# Fitting a helical minibinder to an ArsR/SmtB transcription factor

Nonpolar side chains gain from being buried against each other, provided their shapes fit. Charged ones pay to leave water and generally need a partner in return. A binder has to handle both on this target, an ArsR/SmtB family transcription factor from Heyndrickxia coagulans, whose site mixes aromatic and aliphatic residues with acidic and basic ones.

Target sequence: MTTSSPSENNGTPATLDEISFFGKALSEPMRIRILSLIARKEGVKAQEMAEKLDLNPATISRHLNILKNCKLITETKQKSHNIYFINHSEFRRWAKQLEGEQFLKVSD

The starting minibinder has 71 residues in three helices: MKSLEEKLEEINEKFEEELKKYKKEGLSKKEVIKVLKKIAKQGYKELGGSEEIFIAFLIVGTYNYIKLLKQ

Co-folded model of the target and the binder:
């Protein structure tokens, strides 16, 4: 058992701030494309995604940092470059919250 | 092939339109969730269908719904 917050999973309602943070991050179409690429191929390099999406390196790096800060992807170093994976546990957490209708309990 | 970004914008617009109708009509939580799942299913079909993309569209739909309630 970690010493961190006990409110992280198992039906705990998402906060308004949390829903807003994730919703803003995912409302950008290019970040959805990036997630789709990573979901299809585990261990994707940033350069590979930049080439497929016709983005310059600074732009892809910005999008990846936003997704990483939301914990929707993870970054691992492989030799001289970083590779990216879907954070499946975070997506499972969201699946539980959305199916449990917990987002509708967020009050004004 | 300009259209992926436009398709994603259209899906977000569909979320806003449908949620405004449901807020106006006073629909139940179950009905709202049903609409969000329908739109999210359309979005993931267009992107090649992964569970993560379906969940991503549900999060976006939830965000749009909460924004609408806060108005």
């Amino acid at each position: 058992m970690t010493t961190s917050s006990p409110s992280e999973n198992n039906g705990t309602p998402a906060t308004l701030d949390e829903i807003s943070f994730f919703g803003k991050a995912l409302s950008e179409p290019m970040r959805i494309r990036i997630l789709s690429l990573i979901a299809r191929k585990e261990g994707v390099k940033a350069q590979e995604m930049a080439e497929k999406l016709d983005l310059n390196p600074a732009t892809i790096s910005r999008h990846l940092n936003i997704l990483k800060n939301c914990k929707l992807i993870t970054e691992t170093k492989q030799k001289s470059h970083n590779i990216y994976f879907i954070n499946h546990s975070e997506f499972r957490r969201w699946a539980k919250q959305l199916e449990g209708e917990q987002f509708l309990k967020v009050s004004d | 092939m300009k259209s992926l970004e436009e398709k994603l914008e259209e899906i977000n617009e569909k979320f806003e339109e449908e949620l405004k109708k449901y807020k106006k009509e006073g629909l139940s939580k179950k009905e709202v969730i049903k609409v969000l799942k329908k739109i999210a299913k359309q979005g993931y079909k267009e992107l090649g269908g992964s569970e993560e993309i379906f969940i991503a569209f549900l999060i976006v739909g939830t965000y749009n719904y909460i924004k609408l309630l806060k108005q």

All structures and effects here are computed, by modelling each complex and comparing the predicted interfaces, and none is measured. Each design is judged against the parent sequence, meaning the best one so far.

1. Should Glu9Thr go into an affinity-maturation round? It is optional, since predicted binding seems unaffected. Position 9, on the binder's first helix, makes no steady contact with the target as either glutamate or threonine, so there is apparently little to lose or gain. The parent sequence keeps Glu9.

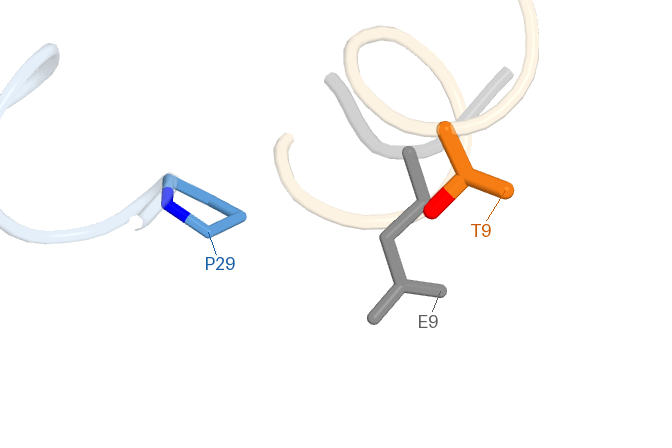
Glu9Thr is shown with the target's Pro29, with the old side chain in gray, the new one in orange and target residues in blue. These views use one predicted model apiece and draw its polar contacts as dashes; the description keeps to bonds found in a majority of the models.

2. What happens to binding if Ile55Met is introduced? Predicted binding decreases. Ile55, on the binder's third helix, rests against the target's Phe91 and Ala95, while the methionine version cannot be placed reliably on the target. Both residues are nonpolar, so the branched shape of isoleucine may suit this spot better than a longer, more flexible chain. Ile55 stays.

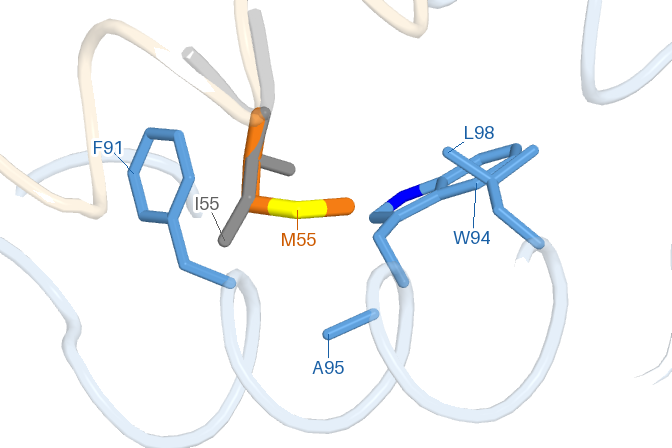
Ile55Met is shown with the target's Phe91, Trp94, Ala95 and Leu98.

3. Should the Lys70Arg design bind worse than the parent sequence? No, it is expected to bind about the same. At the end of the third helix, either side chain only grazes the target's Leu16. Trading one positive charge for another at the fringe seems to matter little, and Lys70 is retained.

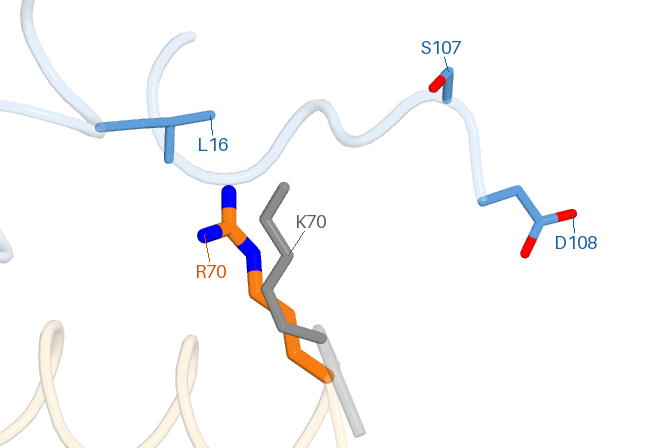
Lys70Arg is shown with the target's Leu16, Ser107 and Asp108.

4. Does Thr62Lys strengthen, weaken or preserve binding? It strengthens it, by the computed estimate. Thr62, on the third helix, lies against the target's Ile19 and Phe103. Lysine keeps both contacts and adds a salt bridge to the target's Glu101, probably because its hydrocarbon stem can cover nonpolar surface while its amine reaches the acid. The gain comes despite three losses: binder Ile33 leaves Glu101, binder Tyr65 leaves the target's Leu104, and the backbone of binder Leu47 drops a hydrogen bond to the target's Arg40. This design becomes the parent sequence.

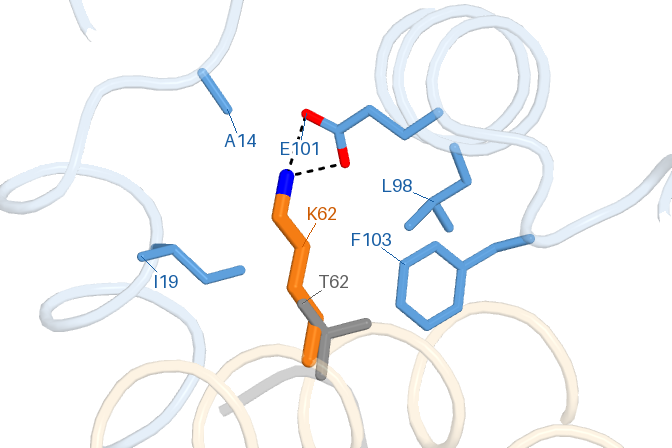
Thr62Lys is shown with the target's Ile19, Glu101 and Phe103.

5. Does Ser50Leu belong in a maturation round? No, it seems to undermine predicted binding severely. Ser50 sits in the loop before the binder's third helix and only brushes the target's Ala39. With leucine, no dependable complex emerges. So light a contact does not explain the loss, though a small polar residue may help shape the turn. Ser50 stays.

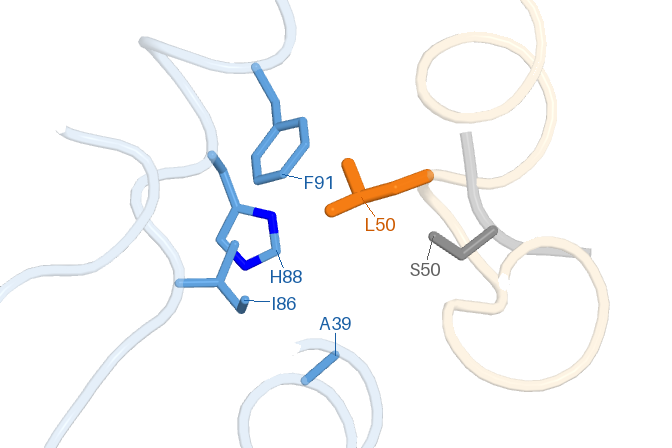
Ser50Leu is shown with the target's Ala39, Ile86, His88 and Phe91.

6. How does binding respond to Ile53Val? In the prediction, it stays put. Ile53, early in the third helix, meets the target's Leu35 and Ser36. Valine, one carbon shorter, holds on to Ser36 alone, which suggests that the reach to Leu35 is dispensable. With nothing gained, the parent sequence keeps Ile53.

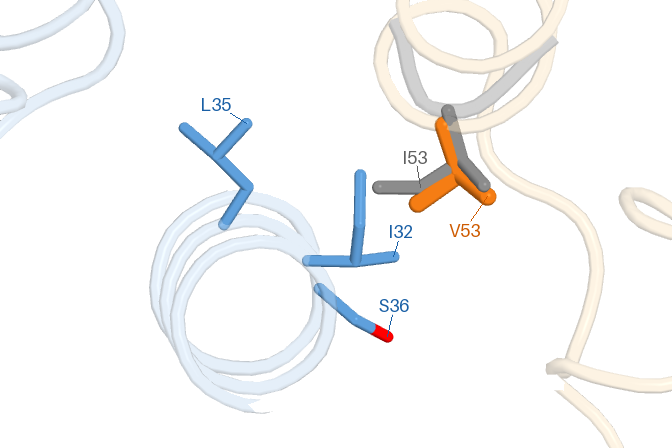
Ile53Val is shown with the target's Ile32, Leu35 and Ser36.

7. Would the Leu36Lys design bind worse than the parent sequence? Yes, it is predicted to be far worse. Leu36, on the binder's second helix, leans on the target's Phe103, and the lysine design has no well-defined binding position. A charge here may disrupt the nonpolar packing around that ring, or within the binder itself. Leu36 stays.

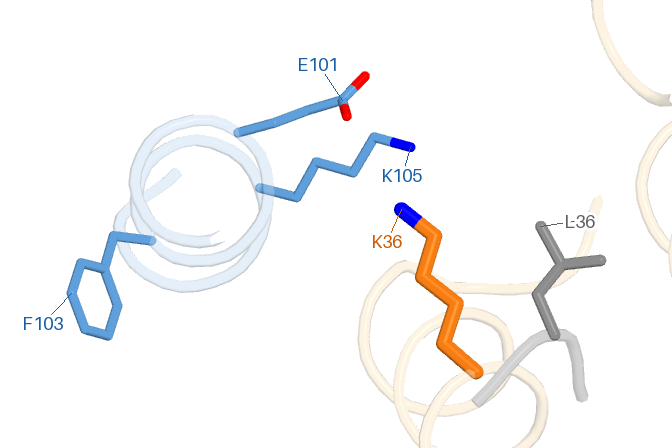
Leu36Lys is shown with the target's Glu101, Phe103 and Lys105.

8. What is the best estimate for Ala56Ile together with Tyr65Leu? The pair greatly weakens modelled binding. Both are on the third helix, where Ala56 touches the target's Leu26 and Tyr65 no longer has a steady target partner. The new design cannot be positioned with confidence. Crowding at 56 is plausible, but the two effects cannot be separated, and neither substitution is carried forward.

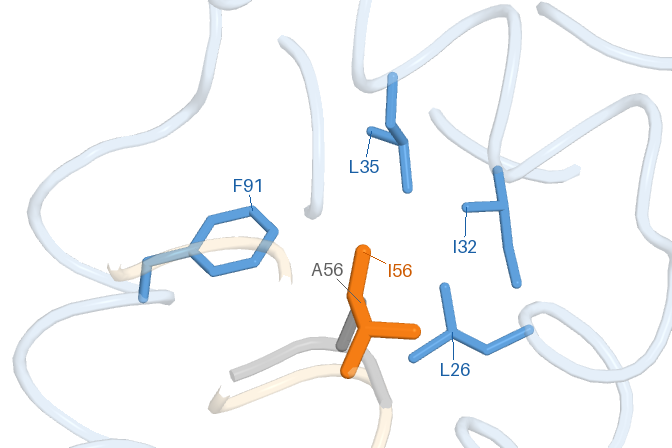
Ala56Ile is shown with the target's Leu26, Ile32, Leu35 and Phe91.

9. Should Ala56Gly and Leu58Phe go forward together? No, predicted binding suffers badly. In the parent sequence, Ala56 meets the target's Leu26 and Leu58 meets its Leu98 and Leu104. After the change, the model finds no convincing arrangement. Glycine removes a methyl group and tends to loosen helices, while phenylalanine adds a rigid ring, so either could be responsible. Both are dropped.

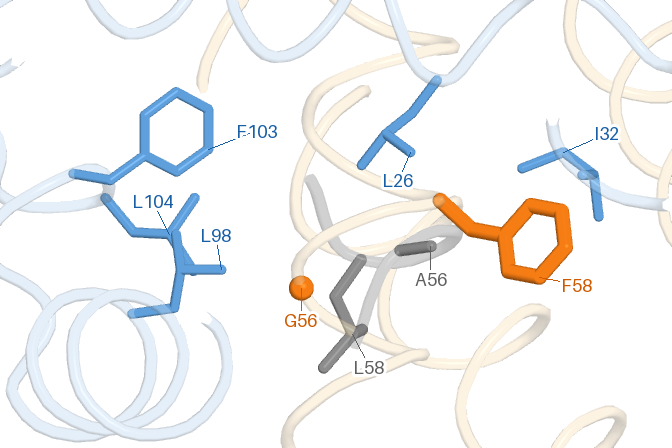
Leu58Phe and Ala56Gly are shown with the target's Leu26, Ile32, Leu98, Phe103 and Leu104.

10. What happens if Ile33Val and Ile55Met are introduced at once? Computed binding decreases sharply. Ile33, on the binder's second helix, contacts the target's Phe103, and Ile55 contacts its Phe91 and Ala95. The altered binder has no trustworthy placement. Met55 was already unfavorable alone on an earlier parent sequence, but the share due to Val33 is unknown. Both isoleucines stay.

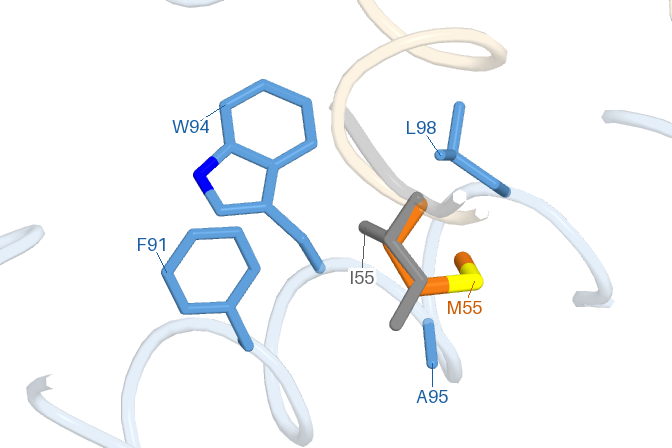
Ile55Met is shown with the target's Phe91, Trp94, Ala95 and Leu98.

11. Is the Lys62Leu design expected to bind worse than the parent sequence? Yes, it is predicted to be worse. Leucine still covers the target's Ile19 and Phe103 but cannot form the salt bridge to Glu101, and binder Leu36 also loses touch with Phe103. Threonine and leucine both make the nonpolar contacts and both trail lysine, which points to the charge pair as its advantage. Lys62 stays.

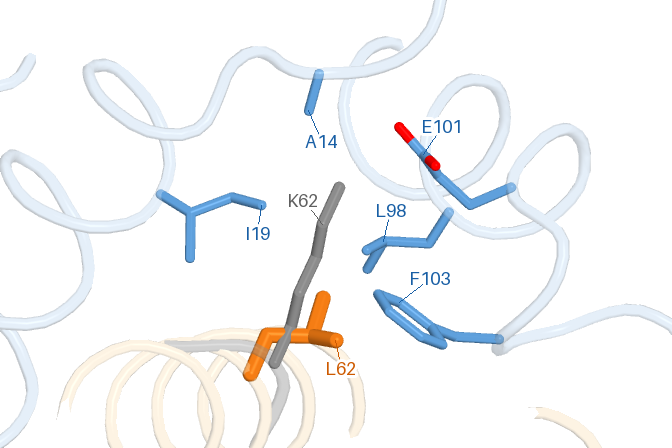
Lys62Leu is shown with the target's Ile19, Glu101 and Phe103.

12. Does Leu4Glu strengthen, weaken or preserve the interaction? By this prediction, it strengthens it. Leu4, near the start of the binder's first helix, lies along the target's Arg33 without answering its charge. Glutamate maintains that contact and adds a salt bridge to the arginine, the likely source of the gain. Glu4 joins Lys62 in the new parent sequence.

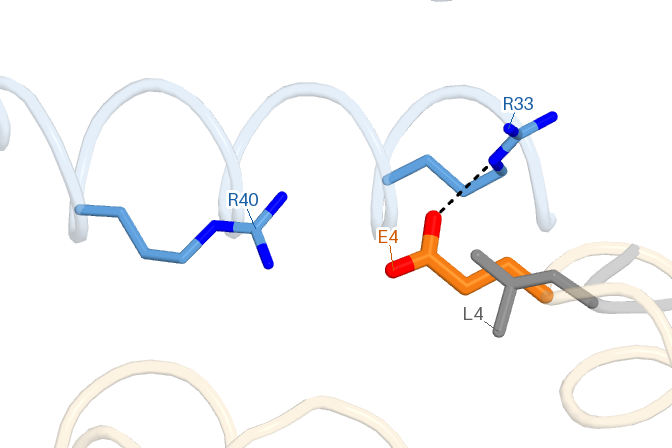
Leu4Glu is shown with the target's Arg33 and Arg40.

13. Is Ile55Glu one for the maturation round? No, it seems to undermine computed binding heavily. Glutamate touches the same target residues as isoleucine, Phe91 and Ala95, but neither can compensate a carboxylate for lost water. Taken with the methionine result, this suggests that position 55 needs both nonpolar character and the right shape. Ile55 is retained.

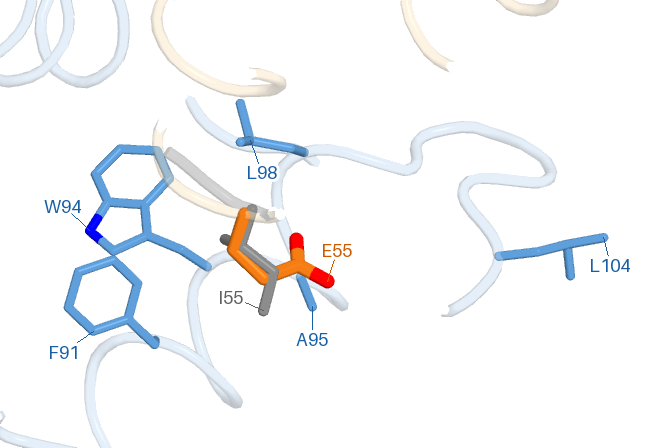
Ile55Glu is shown with the target's Phe91, Trp94, Ala95 and Leu98.

14. Where does binding go with Glu52Ala and Ala56Val? It is predicted to fall steeply. Glu52, on the third helix, contacts the target's Ile86 and Phe91 and hydrogen-bonds to its His88, whereas alanine keeps only Phe91. Val56 adds the target's Ile32 and Phe91 to the existing Leu26 contact, though extra contacts can mean crowding. The lost hydrogen bond, the added bulk or both may be at fault, and the parent sequence is unchanged.

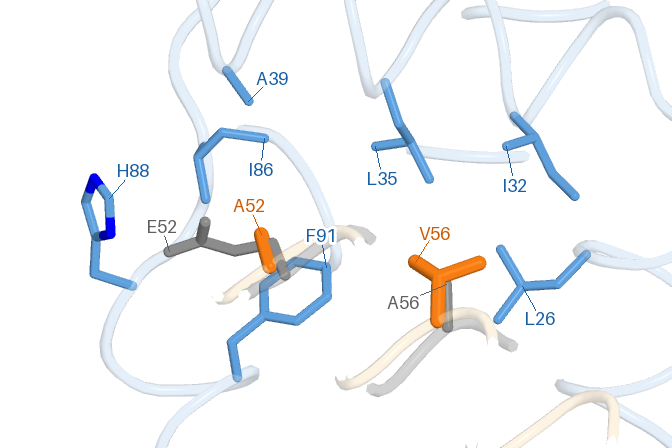
Ala56Val and Glu52Ala are shown with the target's Leu26, Ile32, Ile86, His88 and Phe91.

15. Should a design with Leu8Ile and Ile66Val bind worse than the parent sequence? No, it is predicted to bind far better. On the first helix, Ile8 keeps leucine's contacts with the target's Pro29 and Ile32 but releases Arg33. On the third, Val66 meets the target's Leu16 and Ile19, as isoleucine did. Elsewhere, binder Glu5 and Glu9 settle against Pro29, Lys62 now packs against Glu101 as well as pairing with it, and Ile55 loses Ala95. The binder may be seating itself a little differently, but neither substitution can be credited alone. Both enter the parent sequence.

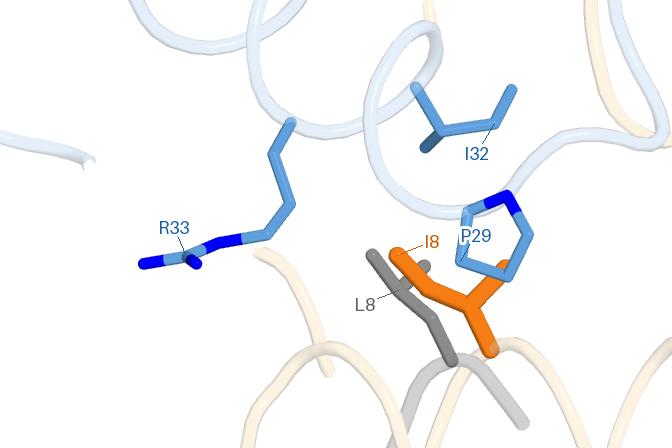
Leu8Ile is shown with the target's Pro29, Ile32 and Arg33.

16. Does Val66Met improve, impair or preserve binding? It preserves it, according to the model. Methionine contacts the same target residues, Leu16 and Ile19, while binder Ile8 picks up Arg33. This spot near the end of the helix appears to accept nonpolar side chains of different lengths. Val66 stays.

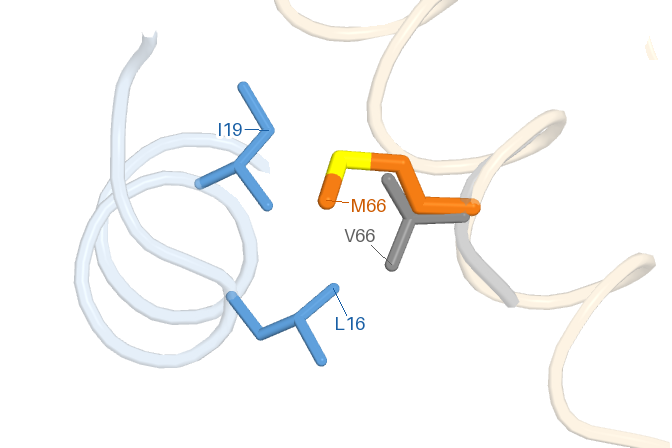
Val66Met is shown with the target's Leu16 and Ile19.

17. Should Ile33Phe go into a maturation round? It is optional, as modelled binding seems unaffected. Phenylalanine meets the target's Phe103 just as isoleucine does, and binder Glu5 slips off the target's Pro29. There seems to be room for a ring, but no net reward for pairing two aromatics. The parent sequence keeps Ile33.

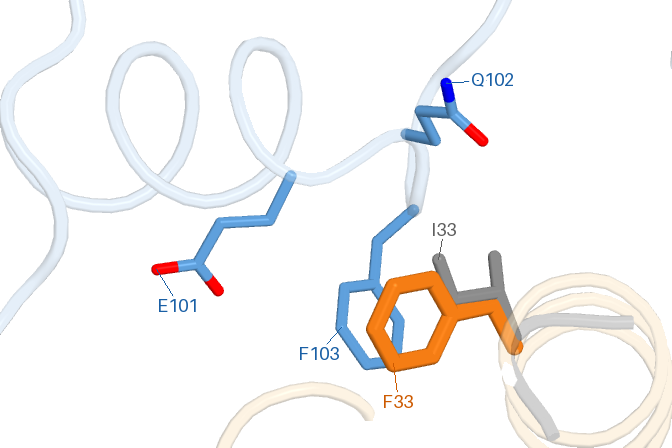
Ile33Phe is shown with the target's Glu101, Gln102 and Phe103.

18. What does Glu5Arg do to binding? Predicted binding holds steady. Glu5, on the first helix, rests against the target's Pro29 and Met30. Arginine only skims Pro29 and Arg33, while binder Ile8 gains contact with Arg33. Since even a charge reversal is tolerated, position 5 probably contributes little. Glu5 stays.

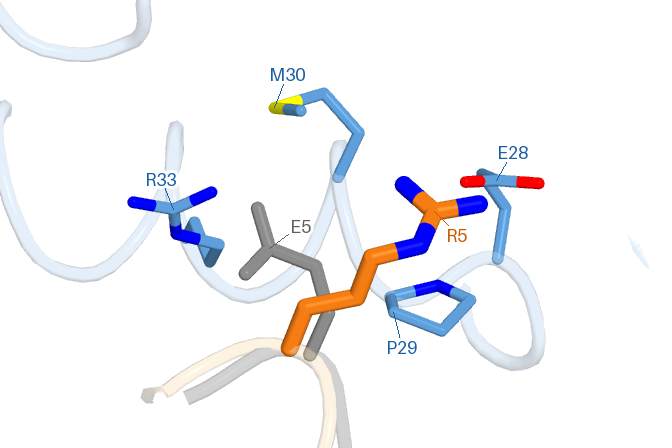
Glu5Arg is shown with the target's Glu28, Pro29, Met30 and Arg33.

The best design overall is design 15, which carries Leu4Glu, Leu8Ile, Thr62Lys and Ile66Val. It is predicted to bind far better than the starting sequence, with a confidently modelled interface.

Final sequence: MKSEEEKIEEINEKFEEELKKYKKEGLSKKEVIKVLKKIAKQGYKELGGSEEIFIAFLIVGKYNYVKLLKQ

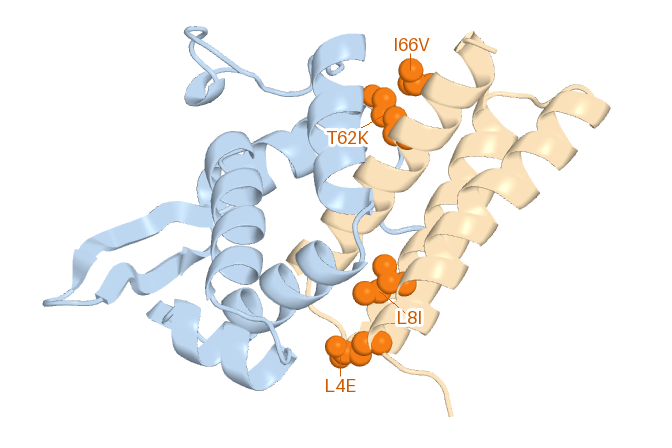
The final complex is shown with the target in pale blue, the binder in pale orange and the side chains that differ from the start as orange spheres.

What does this target want from a binder? The predictions favor a closely fitted nonpolar face, supplied mostly by the third helix. Binder Ile55 sits on the target's Phe91, Ala56 on Leu26, and Leu58 on Leu98, Phe103 and Leu104. Binder Ile59, Val60 and Tyr63 extend that face, though they were never varied. From the second helix, Leu36 and a nonpolar residue at 33 cover the target's Phe103.

Around that face, the predictions favor two charge pairs: lysine at binder position 62 for the target's Glu101, and glutamate at position 4 for its Arg33. They also favor Ile8, against the target's Pro29 and Ile32, in combination with Val66, against Leu16 and Ile19. Binder positions 5, 9, 33, 53, 66 and 70 each tolerate at least one alternative.

The predictions argue against lysine at 36, glutamate or methionine at 55, and leucine in the loop at 50. Keeping Ala56, Glu52 and Leu58 also looks prudent, although they were only ever changed as part of a pair.